A tryptophan sits in a helix at the heart of this site, beside an arginine and near a tyrosine and a phenylalanine. The target is a MerR family DNA-binding transcriptional regulator from a Myxococcales bacterium, and the binder is an antibody Fv. All structures and outcomes here are computed predictions, untested by experiment.

Target sequence: MANSDSPKLTLDLDEAPRWITTAEAAQIARVTVRTVRRWISVGYIRASKPAGGRVLIDRDSLRAFIEDSAA

Starting design: VH: QVQLQQSGTELKKPGASVKISCKATGYTSTYDNMEWIKQRPGHGLEWIGEINPRNGGANYNENFKGKATFTANTSSNTVYMQLSSLTSEDSAVYYCARSNPITDETYWGQGTLVTVSA VL: DIVMTQSQKFMSTSVGDRVSVTCKASQNILNRLAWYQEKPGQSPKTLIYSATTRASGVPDRFTGSASGTDFTLTITNVQSEDLAEYFCQQLDGTPFTFGGGTKLEIK

Co-folded model of the target and the binder:
């Protein structure tokens, strides 16, 4: 499977850092940032917000969510 | 196929509360989302909110905050909506719907009629 | 809130005809749009999701299409059992708002 210049759902998740921004998650999943924020708020994916920092998404939780929902 | 079975018709007086159930049977994903929708004649369909049936995480339409409360029993694949301080404006058919949070494919319950009258 | 507009409240057609039900979103919703059919005395049934994907068991005479924020449900070879109200819903941003509905009558 060839790599691309931008994140894709499955392949780019394998190459992404463990912690990614909401914008990166939205690009990977091909949804809006508000959808990613909704997924965090209802607990579909795991996120962390260091004090004074940005919200970061656990890439592995995003993968599990996407793969289970596609099944 | 996913099937949604809702609890039966409710007749209530103003000021009371009501709790409606929605049970999913058949194939379900761990991440499927449950939604609640209000239907009144002449007012179309209103989205009340959603609940993650796995952990109870919920989002509410601002118009229904304080009116509707969602809970879930994951062991029985059942979600609940409680409506408080009932008025005649709460008389409606209430639907639960279950959706795939990635594809948005949605399955609807049969509806629960709630009637509020003095 | 994202406003979904179904400008045609009421439509009348005949068996065998082609009819189009329209829905316009107030902003880009990334084709996260569903079409539902509500027949008299029945709960809503999903016809189309993701703007163009037909739900399982739905006849191929039901077709969804999209152009920007304009969405269309097309019914070809209309049958008498297509008597229903048709609703669109966007699923891109909460609250997940509905169009006002289009009631289809069959002459």
């Amino acid at each position: 499977m060839a790599n691309s210049d931008s994140p894709k759902l499955t392949l780019d998740l394998d190459e992404a850092p463990r912690w990614i921004t909401t914008a990166e998650a939205a690009q990977i999943a091909r949804v809006t940032v508000r959808t990613v924020r909704r997924w965090i708020s209802v607990g579909y994916i795991r996120a962390s917000k260091p004090a004074g920092g940005r919200v970061l998404i656990d890439r592995d939780s995003l993968r599990a969510f996407i793969e289970d929902s596609a099944a | 196929q996913v099937q949604l079975q809702q609890s039966g018709t409710e007749l209530k007086k103003p000021g009371a509360s009501v709790k409606i159930s929605c049970k999913a049977t058949g194939y379900t994903s761990t991440y499927d989302n449950m939604e609640w929708i209000k239907q009144r004649p002449g007012h179309g369909l209103e989205w009340i909110g959603e609940i993650n049936p796995r952990n109870g995480g919920a989002n509410y339409n601002e118009n229904f905050k304080g009116k509707a409360t969602f809970t879930a029993n994951t062991s029985s694949n059942t979600v609940y909506m409680q409506l408080s301080s009932l008025t005649s404006e709460d008389s409606a058919v209430y639907y639960c719907a279950r959706s795939n949070p990635i594809t948005d494919e949605t399955y609807w319950g049969q509806g629960t009629l709630v009637t509020v009258s003095a | 809130d994202i406003v979904m507009t179904q400008s045609q409240k009421f439509m009348s057609t005949s068996v065998g005809d082609r009819v189009s039900v329209t829905c316009k979103a107030s902003q880009n919703i990334l084709n996260r749009l569903a079409w539902y059919q509500e027949k008299p005395g029945q709960s809503p049934k999903t016809l189309i999701y993701s703007a163009t994907t037909r739900a399982s068991g739905v006849p191929d005479r039901f077709t969804g299409s999209a152009s920007g924020t304009d969405f269309t449900l097309t019914i070809t070879n209309v049958q008498s059992e297509d008597l229903a109200e048709y609703f669109c819903q966007q699923l891109d941003g909460t609250p997940f708002t509905f169009g006002g509905g289009t009631k289809l009558e069959i002459k």

H: and L: mark the binder's heavy and light chains, and target residues have no prefix. Numbering is sequential along each chain. Each variant is made from, and compared with, the best design so far, called the template.

What does H:N52V + H:A58F + H:I102Q + L:F96W do to the starting design? The predicted effect is strongly negative, and the variant cannot be placed reliably. In the template, H:I102 in CDR-H3 rests against W39, F65 and S69, H:N52 hydrogen-bonds to the V42 backbone, H:A58 grazes V42, and L:F96 lies against R38. Polar glutamine may suit the aromatic patch poorly, though any of the replacements could contribute.

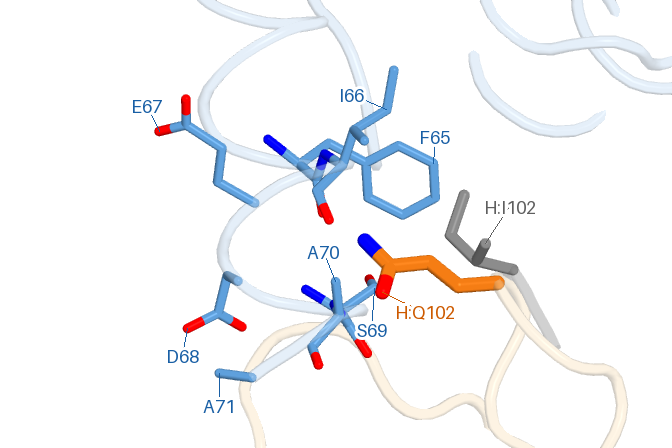
H:I102Q is overlaid on the template's pose near F65, I66 and S69, with the old side chain gray, the new one orange and target residues blue. Throughout, dashed lines are the polar contacts of just the one model drawn; the discussion ignores those that don't recur across predictions.

How does H:S29K + H:I102N fare? It is expected to hurt badly, leaving no dependable binding geometry. Lysine displaces a CDR-H1 serine that hydrogen-bonds to D68, and asparagine brings an amide to W39 and F65, where burying it is probably costly.

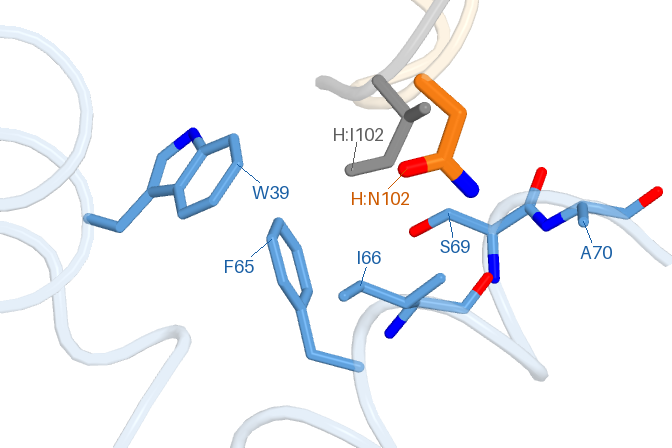
H:I102N is overlaid on the template's pose beside W39, F65 and S69.

What follows from H:N33T + H:I102L? This pair is predicted to be highly advantageous and becomes the template. Leucine keeps the contacts of isoleucine and also reaches I66 and A70, perhaps because it branches farther from the backbone. H:T33 retains the hydrogen bond and packing with Y44 and adds a bond from its backbone. The backbones of H:Y31 and H:D32 also engage Y44, and that of H:P101 engages W39, although L:R32 loses its bond to T35. Neither replacement can take sole credit.

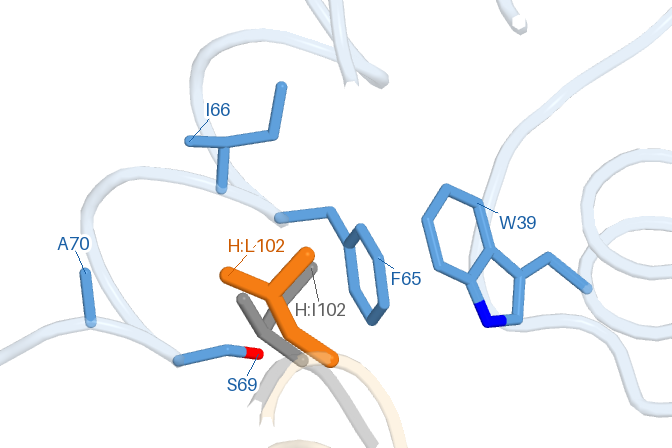
H:I102L is shown with W39, F65, I66, S69 and A70.

What happens with H:Y31S + H:L102F + L:R32E + L:F96Y? Severe damage is predicted, with no trustworthy arrangement of the complex. Serine removes a ring that meets Y44, F65 and D68, and phenylalanine may be too bulky for the leucine's place. The light-chain replacements both lie near R38, and putting an opposite charge there does not rescue the set.

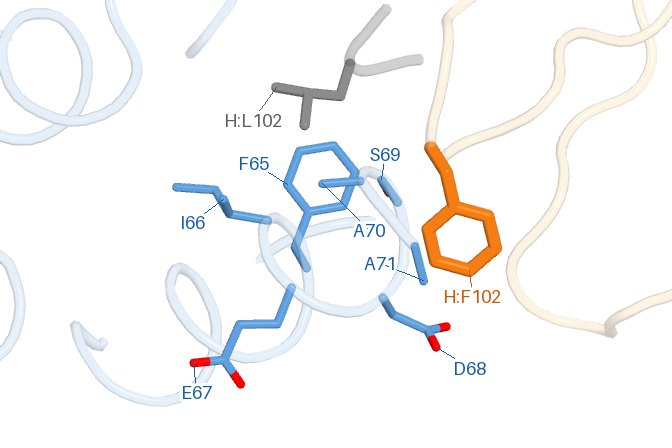
H:L102F is superimposed on the template's pose near F65, I66 and S69.

How does H:S29M + H:N52D + H:L102Y + L:G93A compare? Its predicted effect is very negative, and its placement is uncertain. H:S29 and L:G93 only brush the target, so likelier causes are the large tyrosine at H:102 and the aspartate at H:52, which cannot donate a hydrogen bond to the V42 backbone.

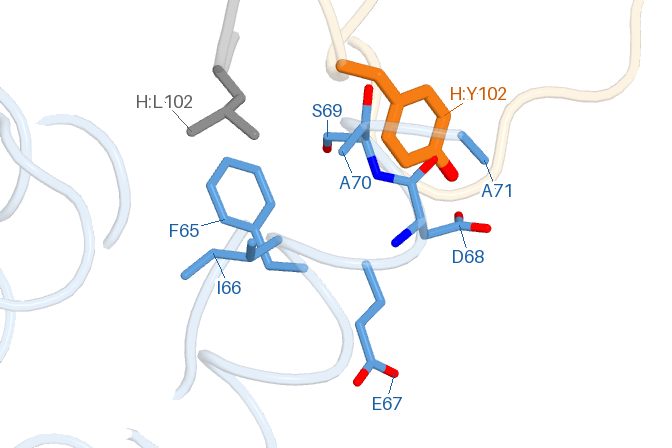
H:L102Y is laid onto the template's pose near F65, I66 and A70.

What is the effect of H:L102R + L:L30R? It is expected to hurt greatly, and no reliable complex emerges. H:L102 covers the aromatic patch, while L:L30 in CDR-L1 leans on V31 and T32. Long, charged side chains plausibly fit these contacts less well.

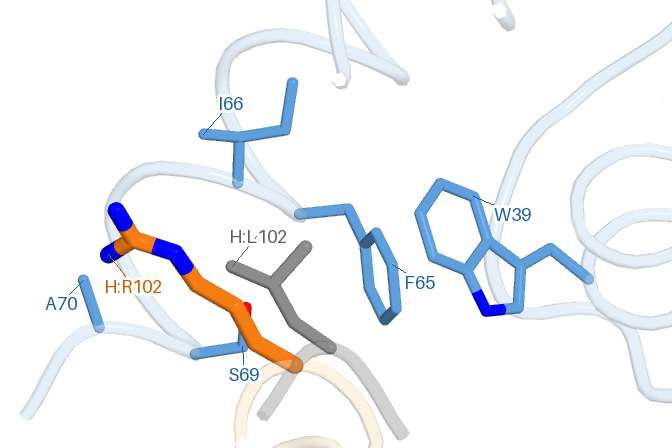
H:L102R appears with W39, F65, I66 and S69.

Where does H:Y31R + L:L91S lead? The predicted effect is positive, and both replacements are carried forward. H:R31 gives up the tyrosine's packing against Y44 and F65 but forms a salt bridge with D68 and a hydrogen bond to the Y44 backbone. L:S91 lightly touches T35 and R38, where leucine has no steady contact. Elsewhere H:D104 pairs with R38 and H:N59 meets V42, while H:L102 lets go of A70. Better charge pairing may explain the gain.

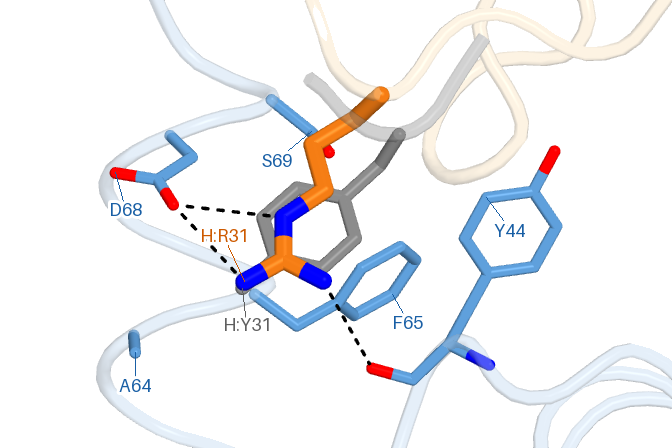
H:Y31R is shown with Y44, F65 and D68.

What comes of H:N55K + H:P101L + H:L102R + L:Q27L? It is predicted to be damaging. H:R102 holds F65 and S69 but loses W39 and I66, and H:T33 loses its hydrogen bonds to Y44. These losses seem to outweigh gains such as the packing of H:L101 against W39. The contacts at H:55 and L:27 are unchanged.

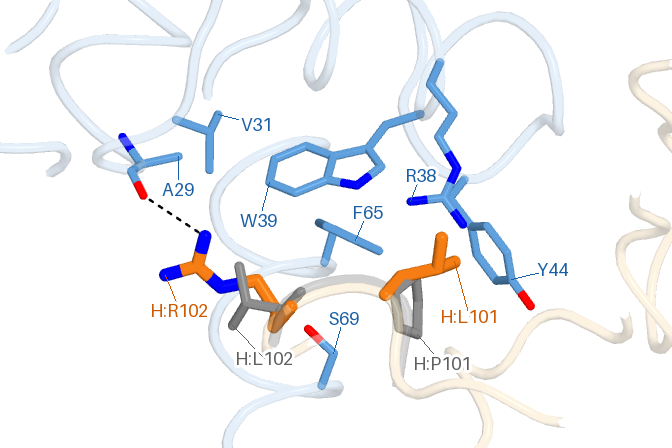
H:L102R + H:P101L appears with W39, Y44, F65 and S69.

How does the template respond to H:N100G + L:N28D + L:I29V + L:D92V? A large negative effect is predicted, without a settled binding mode. L:D92 in CDR-L3 hydrogen-bonds to T32 and T35 and forms a salt bridge with R34, and a valine side chain can do neither. Glycine removes the side chain that bonds to the S69 backbone, while the other replacements alter CDR-L1 beside R34.

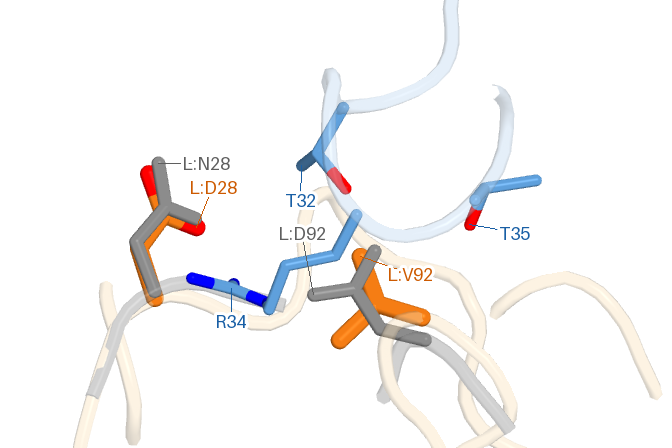
L:D92V + L:N28D is overlaid on the template's pose by T32, R34 and T35.

What about H:R31K + H:N100D? The pair is expected to hurt severely, and its contacts cannot be read with confidence. Lysine keeps the charge but lacks arginine's broad hydrogen-bonding head, which may be needed to engage both D68 and the Y44 backbone. Aspartate loses the amide donor near S69 and may be repelled by D68.

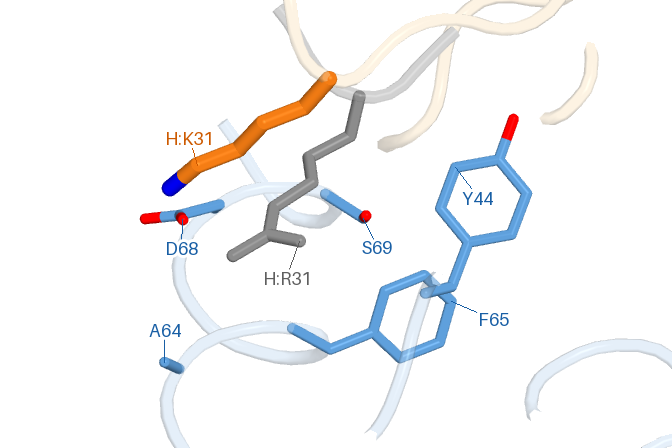
H:R31K is superimposed on the template's pose near Y44, F65 and D68.

What results from H:P101V + L:G93S? It is predicted to be very damaging. Locally, contacts grow: valine adds packing against R38 and W39, and serine hydrogen-bonds to R34. However, H:R31 and H:T33 each lose a bond to Y44, and H:N100 loses its bond to S69. Proline may hold CDR-H3 in a shape that supports its neighbours.

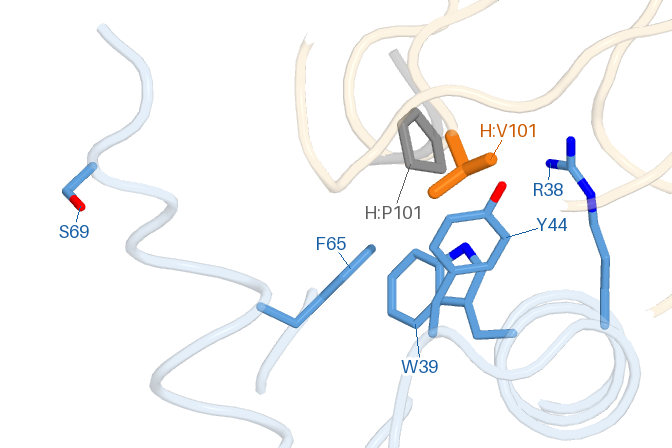
H:P101V is shown among R38, W39, Y44 and F65.

How does H:N59T + H:N100L turn out? The predicted effect is negative. In the template, H:N59 in CDR-H2 bonds to S41 and touches V42, while H:N100 bonds to the S69 backbone. Neither new side chain keeps steady contact, and a new bond from H:T33 to R38 apparently fails to compensate.

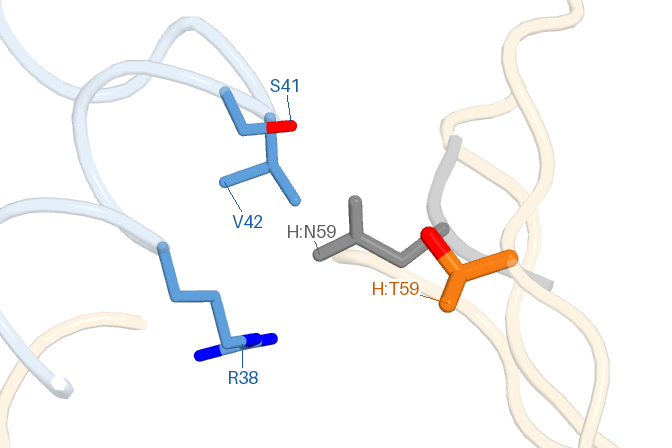
H:N59T appears beside R38, S41 and V42.

What does H:N100V + L:R32T bring? Heavy damage is predicted, and the variant finds no convincing position. Valine cannot reproduce the side-chain bond to S69. Threonine removes a positive charge near R38, but may be too short to rest against V31 and T35 as L:R32 does.

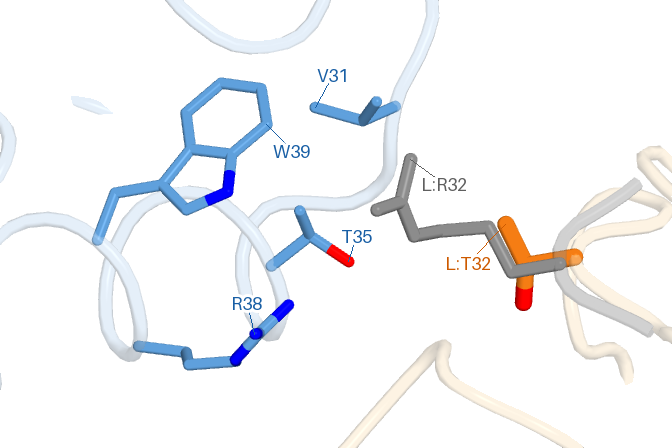
L:R32T is laid onto the template's pose near V31, T35 and R38.

What is expected of H:R31Y + H:P101W? It is expected to hurt a great deal, with no secure fit to the target. Restoring tyrosine forfeits the D68 salt bridge. Since earlier templates accommodate that tyrosine, the bulky tryptophan against Y44 and F65 is the likelier reason the fit is lost.

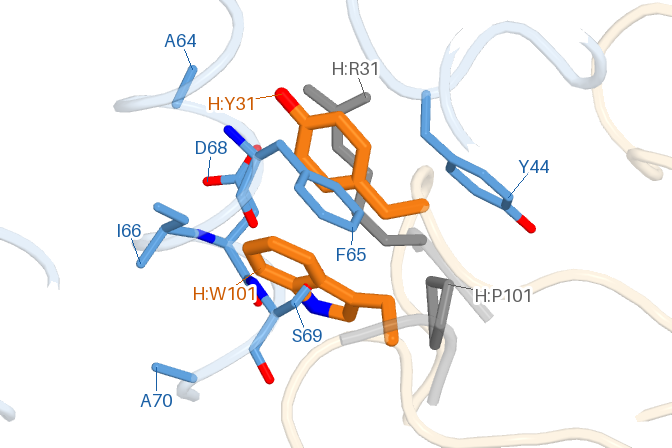
H:R31Y + H:P101W is overlaid on the template's pose near Y44, F65 and D68.

How does L:R32K + L:D92N perform? The predicted effect is strongly negative. Lysine loses T35 and only skims V31. Asparagine bonds to T32 and T35 through its backbone alone and gives up the R34 salt bridge. Farther away, H:N59 releases S41 and V42, suggesting that the disturbance spreads across the interface.

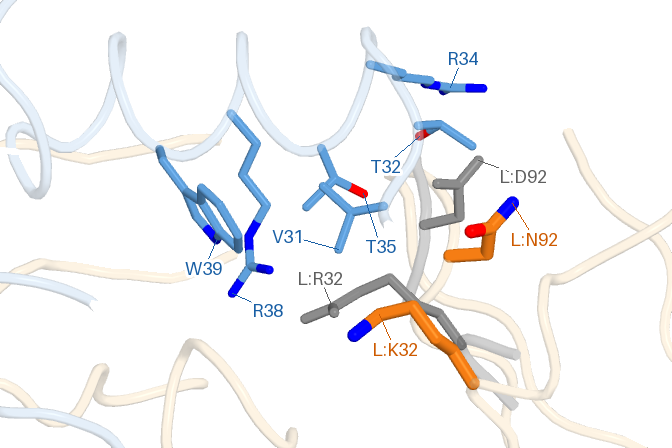
L:D92N + L:R32K is shown with V31, T32, R34 and T35.

What happens with H:G57L + L:L30A + L:D92T + L:F96I? The set is expected to help and becomes the template. L:T92 loses the R34 salt bridge but keeps the hydrogen bonds to T32 and T35 and adds a backbone-to-backbone bond with T35. Side-chain hydrogen bonding may therefore matter more here than charge. H:L57 settles against V42, L:A30 keeps V31 but not T32, and L:I96 still meets R38, which gains a salt bridge from H:E35 and a bond from the L:S91 backbone. The individual contributions cannot be separated.

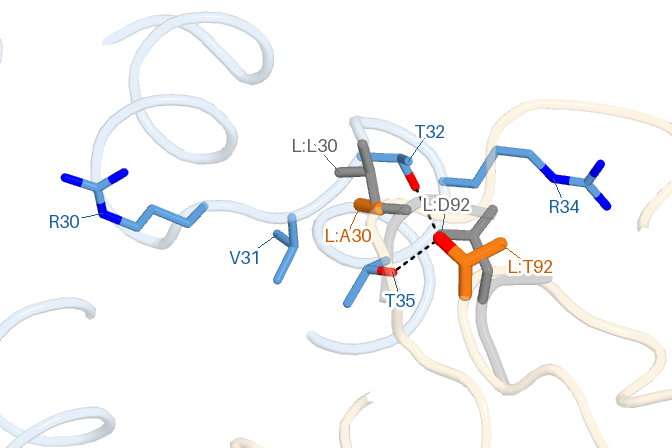
L:D92T + L:L30A appears with V31, T32, R34 and T35.

What does H:L102G + L:A30E do? It is predicted to be highly damaging. Glycine scarcely reaches W39, F65 and S69 and loses I66, whereas glutamate preserves the V31 contact. The uncovered hydrophobic patch is the more evident explanation, though the added charge could contribute.

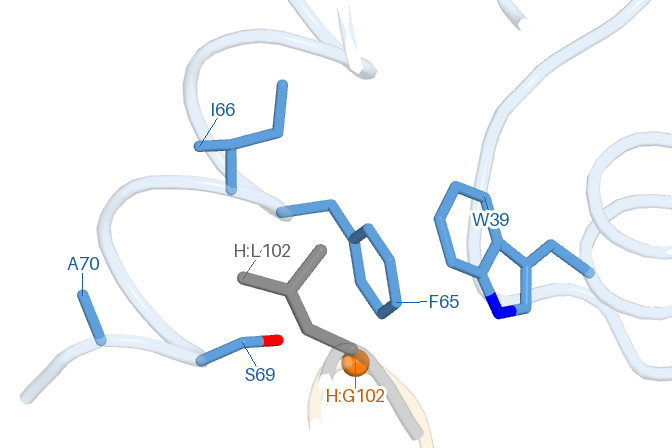
H:L102G is shown with W39, F65, I66 and S69.

How does H:R31S + H:N100D + H:L102F + L:T94I fare? The predicted effect is sharply negative, and no credible placement results. Serine cannot form the D68 salt bridge, aspartate alters the partner of the S69 backbone, and phenylalanine may crowd W39 and F65. Isoleucine replaces a threonine that contacts R34 and R38, so the blame may be shared.

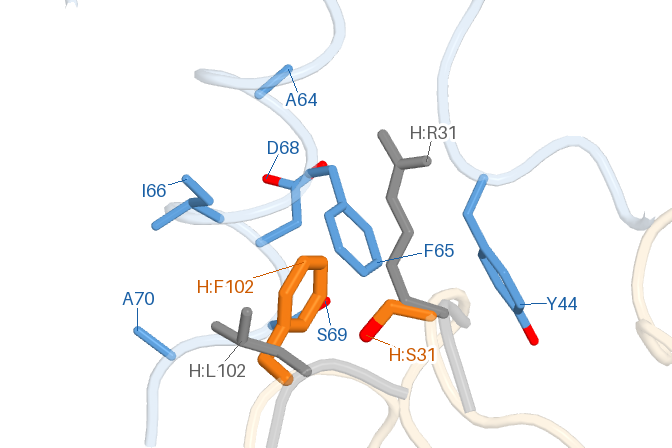
H:L102F + H:R31S is superimposed on the template's pose near Y44, F65, I66 and D68.

The best design overall carries H:Y31R + H:N33T + H:G57L + H:I102L + L:L30A + L:L91S + L:D92T + L:F96I. It has a large predicted advantage over the start and a confidently modelled interface.

Final design: VH: QVQLQQSGTELKKPGASVKISCKATGYTSTRDTMEWIKQRPGHGLEWIGEINPRNGLANYNENFKGKATFTANTSSNTVYMQLSSLTSEDSAVYYCARSNPLTDETYWGQGTLVTVSA VL: DIVMTQSQKFMSTSVGDRVSVTCKASQNIANRLAWYQEKPGQSPKTLIYSATTRASGVPDRFTGSASGTDFTLTITNVQSEDLAEYFCQQSTGTPITFGGGTKLEIK

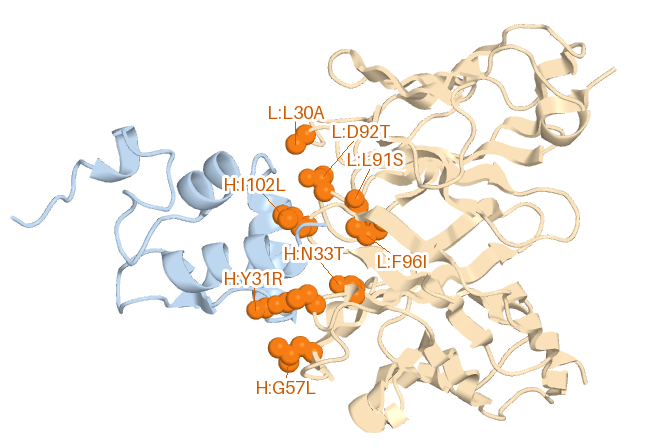
The whole final complex is shown with the target pale blue, the binder pale orange and side chains that differ from the start as orange spheres.

Against this target, the predictions favor a medium-sized aliphatic side chain, preferably leucine, at H:102 to cover W39, F65 and I66. Beside it they favor proline at H:101 and asparagine at H:100, which bonds to the S69 backbone. CDR-H1 does best with arginine at H:31 to pair with D68, and threonine at H:33 within a web of hydrogen bonds to Y44. Around S41 and V42, the preferred CDR-H2 combines asparagines at H:52 and H:59 with leucine at H:57. R38 is met by the acidic H:E35 and H:E50 and a nonpolar side chain at L:96, while L:92 is best given a short side chain that bonds to T32 and T35, as threonine and aspartate do.

The predictions disfavor polar, charged or aromatic residues and glycine at H:102, replacements of H:N100 or H:P101, and loss of L:R32, despite its nearness to R38. Because every variant changes several positions, these preferences are inferences. Together they favor adding contacts only where the hydrophobic centre stays covered and the surrounding hydrogen bonds largely survive.